Scientist: The starting design is a nanobody against a PH (Pleckstrin Homology) domain-containing protein from Actinomycetes.

Target: MPSIELDRERSVLRVTFSAFERLMMLRRRPLEVPFAAVTTVSAEPGWTSQVLGIRKGLVVSGYLKLATFRHPDGTRRLVTMRRGRPLLRIRLSQQTYDELLLSTPEAPALATALDRARGVSS

Nanobody: QLQLVESGGGLVQAGGSMRLSCAASGSIINYVDGWHRQAPGKQRELVAAIFRDVTLYDDSVKGRFTISRDNTKNTVYLQMNSLKVEDTAVYYCARIAYGYGGNLRYWGQGTQVTVSS

Backbone model:
Amino acid sequence: MPSIELDRERSVLRVTFSAFERLMMLRRRPLEVPFAAVTTVSAEPGWTSQVLGIRKGLVVSGYLKLATFRHPDGTRRLVTMRRGRPLLRIRLSQQTYDELLLSTPEAPALATALDRARGVSS
Amino acid sequence: QLQLVESGGGLVQAGGSMRLSCAASGSIINYVDGWHRQAPGKQRELVAAIFRDVTLYDDSVKGRFTISRDNTKNTVYLQMNSLKVEDTAVYYCARIAYGYGGNLRYWGQGTQVTVSS
């Protein structure tokens, strides 16, 4: 699963991927997103059945998604989602991705912390 | 035509070791090789995956299981150490096509692993 941290000194959310995740999603560097770019953040109890669109990466049905998606409406998502883990949903403005879907045990705590941090930096 | 054949399963005492093999026929280009398992009454879950030299493990098996691939034999292995009763399941090898719209998946027939206490 990805490592997710709030860098309050630089006012960015940093998502660091494992080597396997980077290979599946064709990423070389951590994803950094300014707090000011976050429009909403929430935690969900687990897996979403939401239709995400055309994918690039790995999907193991009902268990794992390590992929980027482009929905027919143009929405772009980066998804690291795993069965049995809470889901952190982050909507963004003016970034490469419109939404991040990230499974982590700490999703509720991160949602609260990021919502607070984005309000201060906005 | 891609066929996957598992071998190496059976009965083993808790704390023991076992090695599963998955022999494949056909192309190996652009497939993620993996081992999945299904315990009674549970959904099939990914145990380990390998693409090129990079691996992924389920948290429940990290440090105990090792996936590897021998490209010259077109064979994927799962070395299972420090086995627990909870590891009891039918183990399936799989190849999953990687890329845009990569929905092609190939499964073996499965091999039973039973860990007794």
């Amino acid at each position: 699963m990805p490592s997710i941290e709030l860098d309050r000194e630089r006012s960015v959310l940093r998502v660091t991927f494992s080597a396997f995740e980077r290979l599946m999603m064709l990423r070389r560097r951590p994803l950094e997103v300014p707090f000011a770019a976050v429009t909403t953040v929430s935690a969900e109890p687990g897996w979403t059945s939401q239709v995400l669109g055309i994918r690039k990466g790995l999907v193991v049905s009902g268990y794992l998604k390590l992929a980027t998606f482009r929905h027919p409406d143009g929405t772009r998502r980066l998804v690291t989602m795993r069965r049995g883990r809470p889901l952190l949903r982050i909507r963004l403005s003016q970034q490469t991705y419109d939404e991040l879907l990230l499974s982590t045990p700490e999703a509720p705590a991160l949602a609260t912390a990021l919502d607070r941090a984005r309000g201060v930096s906005s | 035509q891609l066929q996957l054949v598992e071998s190496g399963g059976g009965l083993v005492q808790a704390g023991g070791s076992m090695r599963l093999s998955c022999a494949a026929s056909g192309s190996i280009i652009n497939y993620v090789d993996g081992w999945h398992r299904q315990a009674p009454g549970k959904q099939r879950e990914l145990v380990a995956a390998i693409f090129r030299d990079v691996t992924l493990y389920d948290d429940s098996v990290k440090g105990r299981f090792t996936i590897s691939r021998d490209n010259t034999k077109n064979t994927v292995y799962l070395q299972m150490n420090s086995l627990k009763v909870e590891d009891t399941a039918v183990y399936y090898c799989a190849r999953i096509a990687y890329g845009y719209g990569g929905n092609l998946r190939y499964w073996g027939q499965g091999t039973q692993v039973t860990v007794s206490s």

How does it sit?

Colleague: Every structure and outcome here comes from computation, not an assay. Numbering runs sequentially along each chain, without an antibody scheme. CDR1 and CDR2 cover the target's helical Phe20, Leu23 and Met24, while CDR3 lies along target residues Arg55 to Val59. The nanobody's Glu45, Asp58 and Asp59 pair with target arginines.

Scientist: Take the nanobody's mutations in turn. What about threonine 55 to leucine, in CDR2?

Colleague: Thr55 grazes target Phe20. The candidate is a poorer predicted binder, so the starting design remains the incumbent. No reliable pose emerges to explain why.

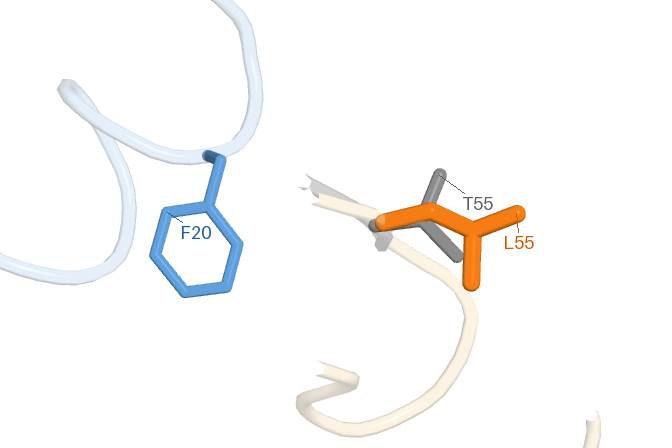
Threonine 55 to leucine beside target Phe20, with the old side chain gray, the new one orange and the target blue. Dashes in these pictures mark polar contacts in a single prediction; some don't hold up in repeat predictions, and the text doesn't count them.

Scientist: Valine 54 to alanine, with tyrosine 98 to isoleucine?

Colleague: In CDR2, Val54 rests on target Ala19, Phe20 and Leu23. In CDR3, Tyr98 contacts target Met24 and Gly57 and hydrogen-bonds to the backbone of Leu23 and Met24. This is a better predicted binder and becomes the incumbent. Ala54 gives up Leu23, Ile98 keeps the packing without those hydrogen bonds, and binder Val32 trades target Leu58 for Phe20. Smaller side chains may let the loops settle differently, but neither mutation can be credited alone.

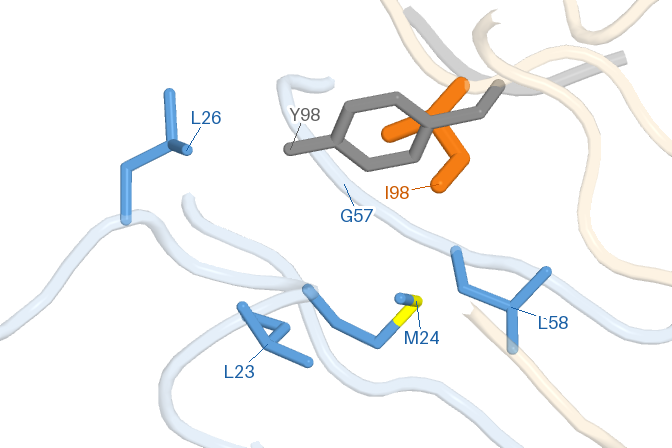
Tyrosine 98 to isoleucine, with target Leu23, Met24, Gly57 and Leu58.

Scientist: Alanine 97 to proline, in CDR3?

Colleague: Ala97 has no lasting target contact. Predicted binding is about the same, and the incumbent stays. Proline only brushes target Arg55 and Leu58, probably too lightly to matter.

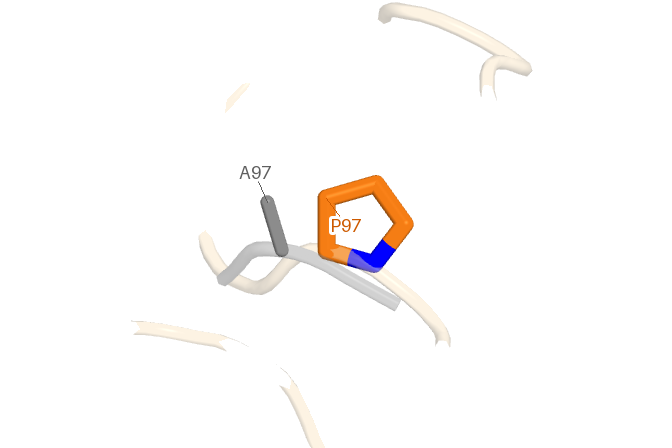
Alanine 97 to proline, with no target residue near enough to draw.

Scientist: And arginine 52 to leucine, in CDR2?

Colleague: Arg52 just reaches target Leu23. The candidate is a comparable predicted binder and isn't kept. Leucine does pack against Leu23, but that hydrophobic contact apparently adds little.

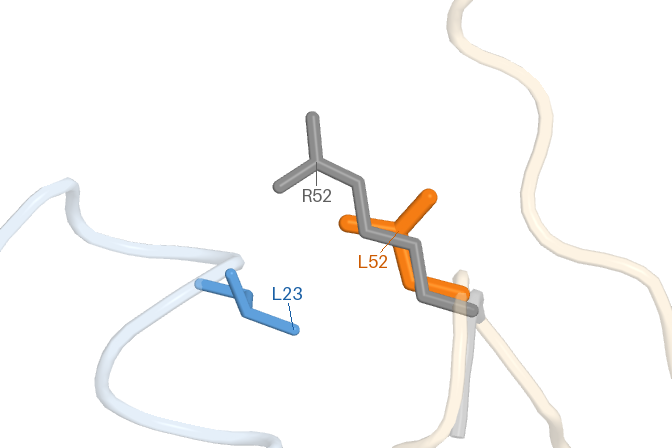
Arginine 52 to leucine beside target Leu23.

Scientist: What happens with isoleucine 50 to arginine?

Colleague: Ile50, in CDR2, skims target Phe20. Predicted binding hardly moves, so isoleucine stays. Arginine skims the same ring, and a new hydrogen bond from binder Gly101's backbone to target Arg55 brings no evident benefit.

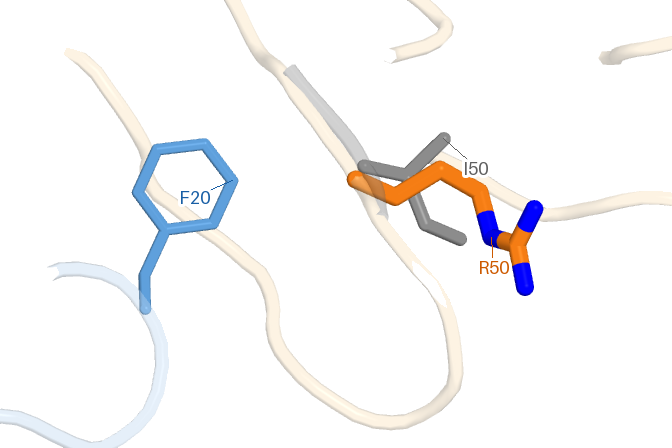
Isoleucine 50 to arginine near target Phe20.

Scientist: Alanine 49 to tryptophan?

Colleague: Ala49, also in CDR2, sits against target Phe20. Tryptophan gives a poorer predicted binder and is dropped. It reaches target Val60 as well as Phe20, and binder Leu56 meets target Arg82. However, binder Glu45 loses its salt bridge to target Arg83, and binder Arg105 its hydrogen bond to target Val59. The bulky ring may shift the whole interface.

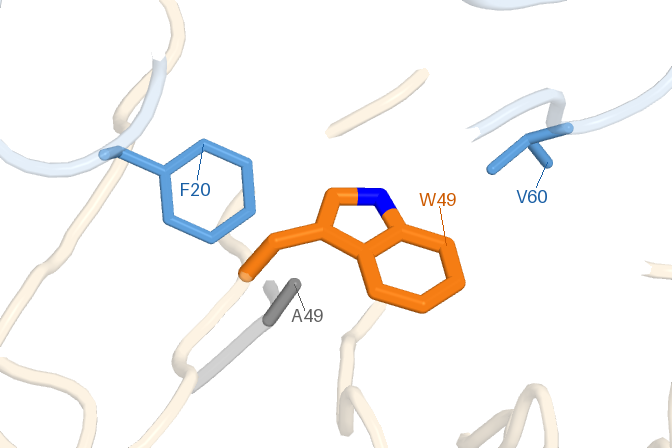
Alanine 49 to tryptophan, with target Phe20 and Val60.

Scientist: How about valine 32 to lysine, in CDR1?

Colleague: Val32 nestles against target Phe20 and Met24. The result is a far poorer predicted binder, and valine stays. There is no dependable pose, but a long, charged side chain plausibly fits this hydrophobic patch badly.

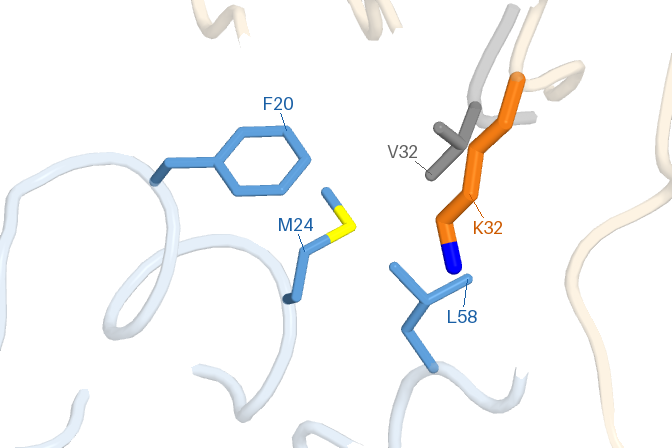
Valine 32 to lysine, with target Phe20, Met24 and Leu58.

Scientist: Glycine 99 to aspartate, in CDR3?

Colleague: Gly99 lightly touches target Arg55 and Lys56. Predicted binding is essentially unchanged, leaving the incumbent in place. Aspartate only grazes Arg55, forming no salt bridge despite the opposite charge.

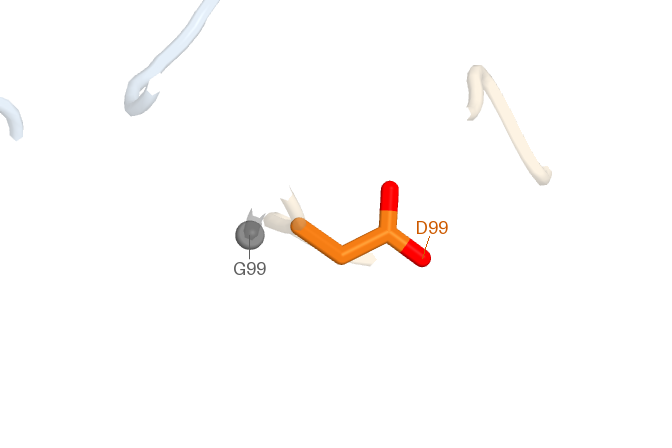
Glycine 99 to aspartate, with no target residue near enough to draw.

Scientist: Valine 32 to phenylalanine, plus aspartate 33 to histidine?

Colleague: Val32 contacts target Phe20 and Met24, while its CDR1 neighbor Asp33 has no consistent target partner. The pair makes a far poorer predicted binder and is discarded. The nanobody can't be placed with confidence. Crowding by the phenylalanine is possible, though the histidine could also contribute.

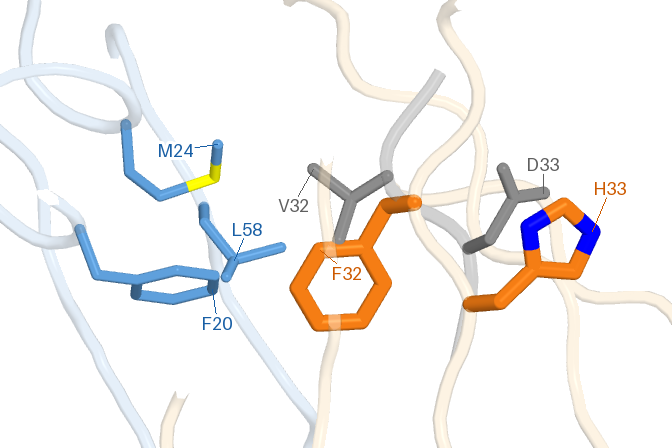
Valine 32 to phenylalanine and aspartate 33 to histidine, with target Phe20, Met24 and Leu58.

Scientist: What does alanine 49 to serine do?

Colleague: It replaces the methyl lying against target Phe20. The candidate is a poorer predicted binder, so alanine remains. Serine keeps the contact, but its hydroxyl may be costly to bury against an aromatic ring.

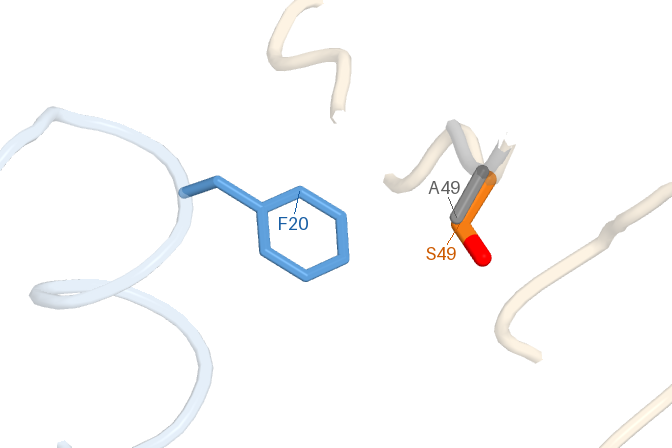
Alanine 49 to serine beside target Phe20.

Scientist: Arginine 105 to aspartate, in CDR3?

Colleague: Arg105 hydrogen-bonds to the backbone of target Val59, and in the starting design lies near target Arg55. This candidate is a far better predicted binder and takes over as incumbent. Aspartate only brushes Arg55. Binder Val32, His36 and Gln43 gain packing against target Leu58, Val60 and Arg83 respectively, while binder Glu45 loses its salt bridge. Relief of repulsion between the two arginines may allow a closer fit.

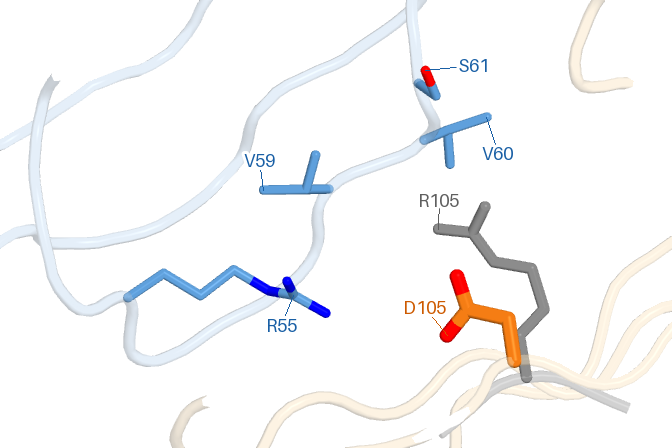
Arginine 105 to aspartate, with target Arg55, Val59, Val60 and Ser61.

Scientist: Isoleucine 96 to leucine, together with aspartate 105 to proline?

Colleague: In CDR3, Ile96 leans on target Leu58 and Asp105 skims target Arg55. This is a poorer predicted binder, and neither mutation is kept. Leu96 adds target Val60 and binder Gly99 gains a backbone hydrogen bond to target Gly57, but Pro105 makes no stable contact. Losing the negative charge or constraining the backbone might outweigh those gains, though the mutations' effects can't be separated.

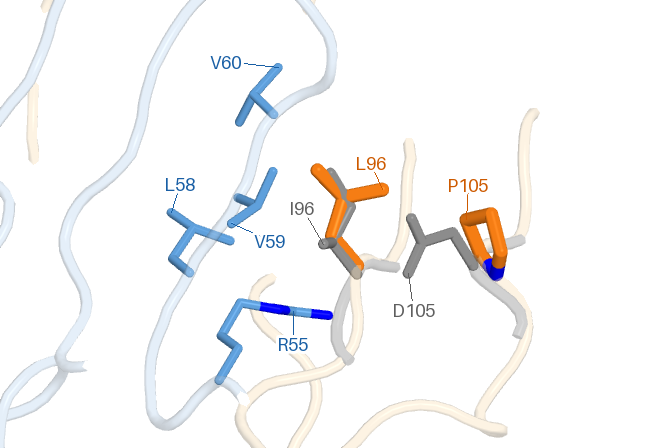
Isoleucine 96 to leucine and aspartate 105 to proline, with target Arg55, Leu58, Val59 and Val60.

Scientist: And isoleucine 50 to leucine?

Colleague: Ile50 makes only glancing contact with target Phe20. The candidate is a similar predicted binder, so the incumbent holds. Leucine touches just as lightly, as does arginine, suggesting a peripheral position.

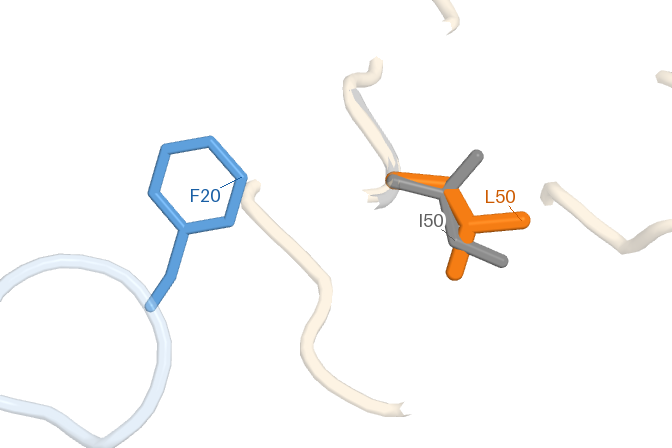
Isoleucine 50 to leucine near target Phe20.

Scientist: Tyrosine 100 to leucine, in CDR3?

Colleague: Tyr100 lies against target Ile54 and Lys56. Predicted binding stays about level, and tyrosine is retained. Leucine keeps only a faint touch on Lys56, so the ring's packing seems dispensable.

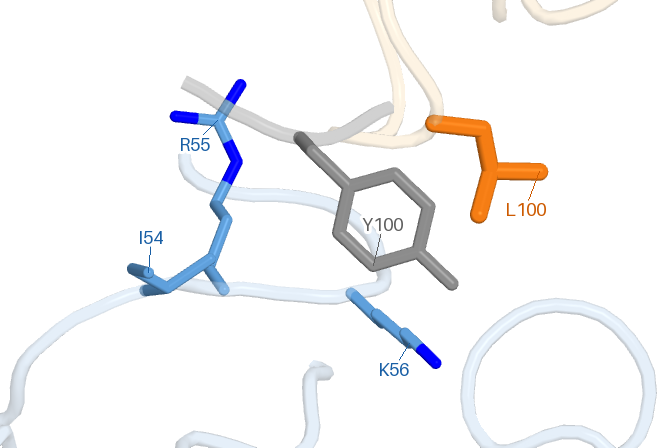
Tyrosine 100 to leucine, with target Ile54, Arg55 and Lys56.

Scientist: What about valine 32 to tryptophan, with alanine 97 to asparagine?

Colleague: Val32 now meets target Phe20, Met24 and Leu58, and Ala97's backbone hydrogen-bonds to target Arg55. The combination is a far poorer predicted binder and is set aside. It has no trustworthy pose. Tryptophan may overfill valine's space, although asparagine's part is unknown.

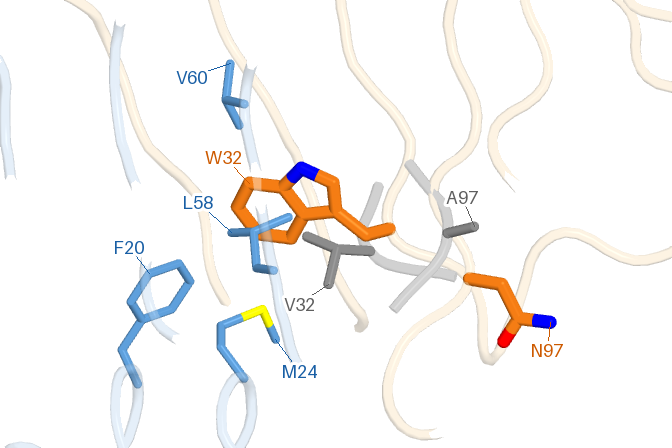
Valine 32 to tryptophan and alanine 97 to asparagine, with target Phe20, Met24, Leu58 and Val60.

Scientist: Phenylalanine 51 to isoleucine, with isoleucine 98 to threonine?

Colleague: Phe51, in CDR2, covers target Phe20, Leu23 and Met24. Ile98 contacts target Met24, Gly57 and Leu58, sharing a backbone hydrogen bond with Gly57. Predicted binding is much the same, and the incumbent stands. Those contacts survive except for Leu58, while at target Arg83 a salt bridge from binder Glu45 replaces packing by binder Gln43. Preserving most contacts probably explains the tolerance.

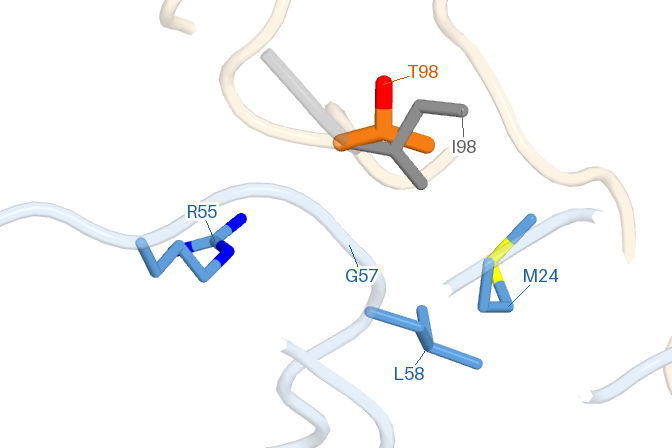
Isoleucine 98 to threonine, with target Met24, Arg55, Gly57 and Leu58.

Scientist: Which design comes out best overall?

Colleague: The one carrying valine 54 to alanine, tyrosine 98 to isoleucine and arginine 105 to aspartate. It is a far better predicted binder than the start, with a confidently modelled interface.

Its sequence: QLQLVESGGGLVQAGGSMRLSCAASGSIINYVDGWHRQAPGKQRELVAAIFRDATLYDDSVKGRFTISRDNTKNTVYLQMNSLKVEDTAVYYCARIAIGYGGNLDYWGQGTQVTVSS

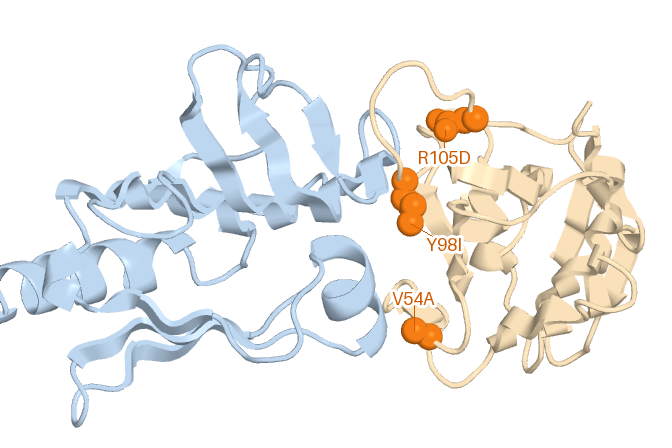
The final complex, with the target pale blue, the binder pale orange and the mutated side chains as orange spheres.

Scientist: So what does this target want from a binder?

Colleague: The predictions favor closely fitted hydrophobic side chains over target Phe20, Leu23, Met24 and Leu58, supplied by binder Val32, Ala49, Phe51, Ala54, Leu56, Ile96 and Ile98. They prefer compact valine at 32, where every candidate with lysine or an aromatic ring fares far worse, and alanine at 49 over bulk or polarity. Binder positions 50, 52, 99 and 100 look more forgiving.

Around that patch the target is positively charged. The favored design pairs its Asp58 and Asp59 with target Arg82 and Arg85, and holds target Tyr63 and Arg83 through framework residues 43 to 46, though no mutation probes these positions. At binder position 105, near target Arg55, the predictions favor acidic aspartate and argue against arginine.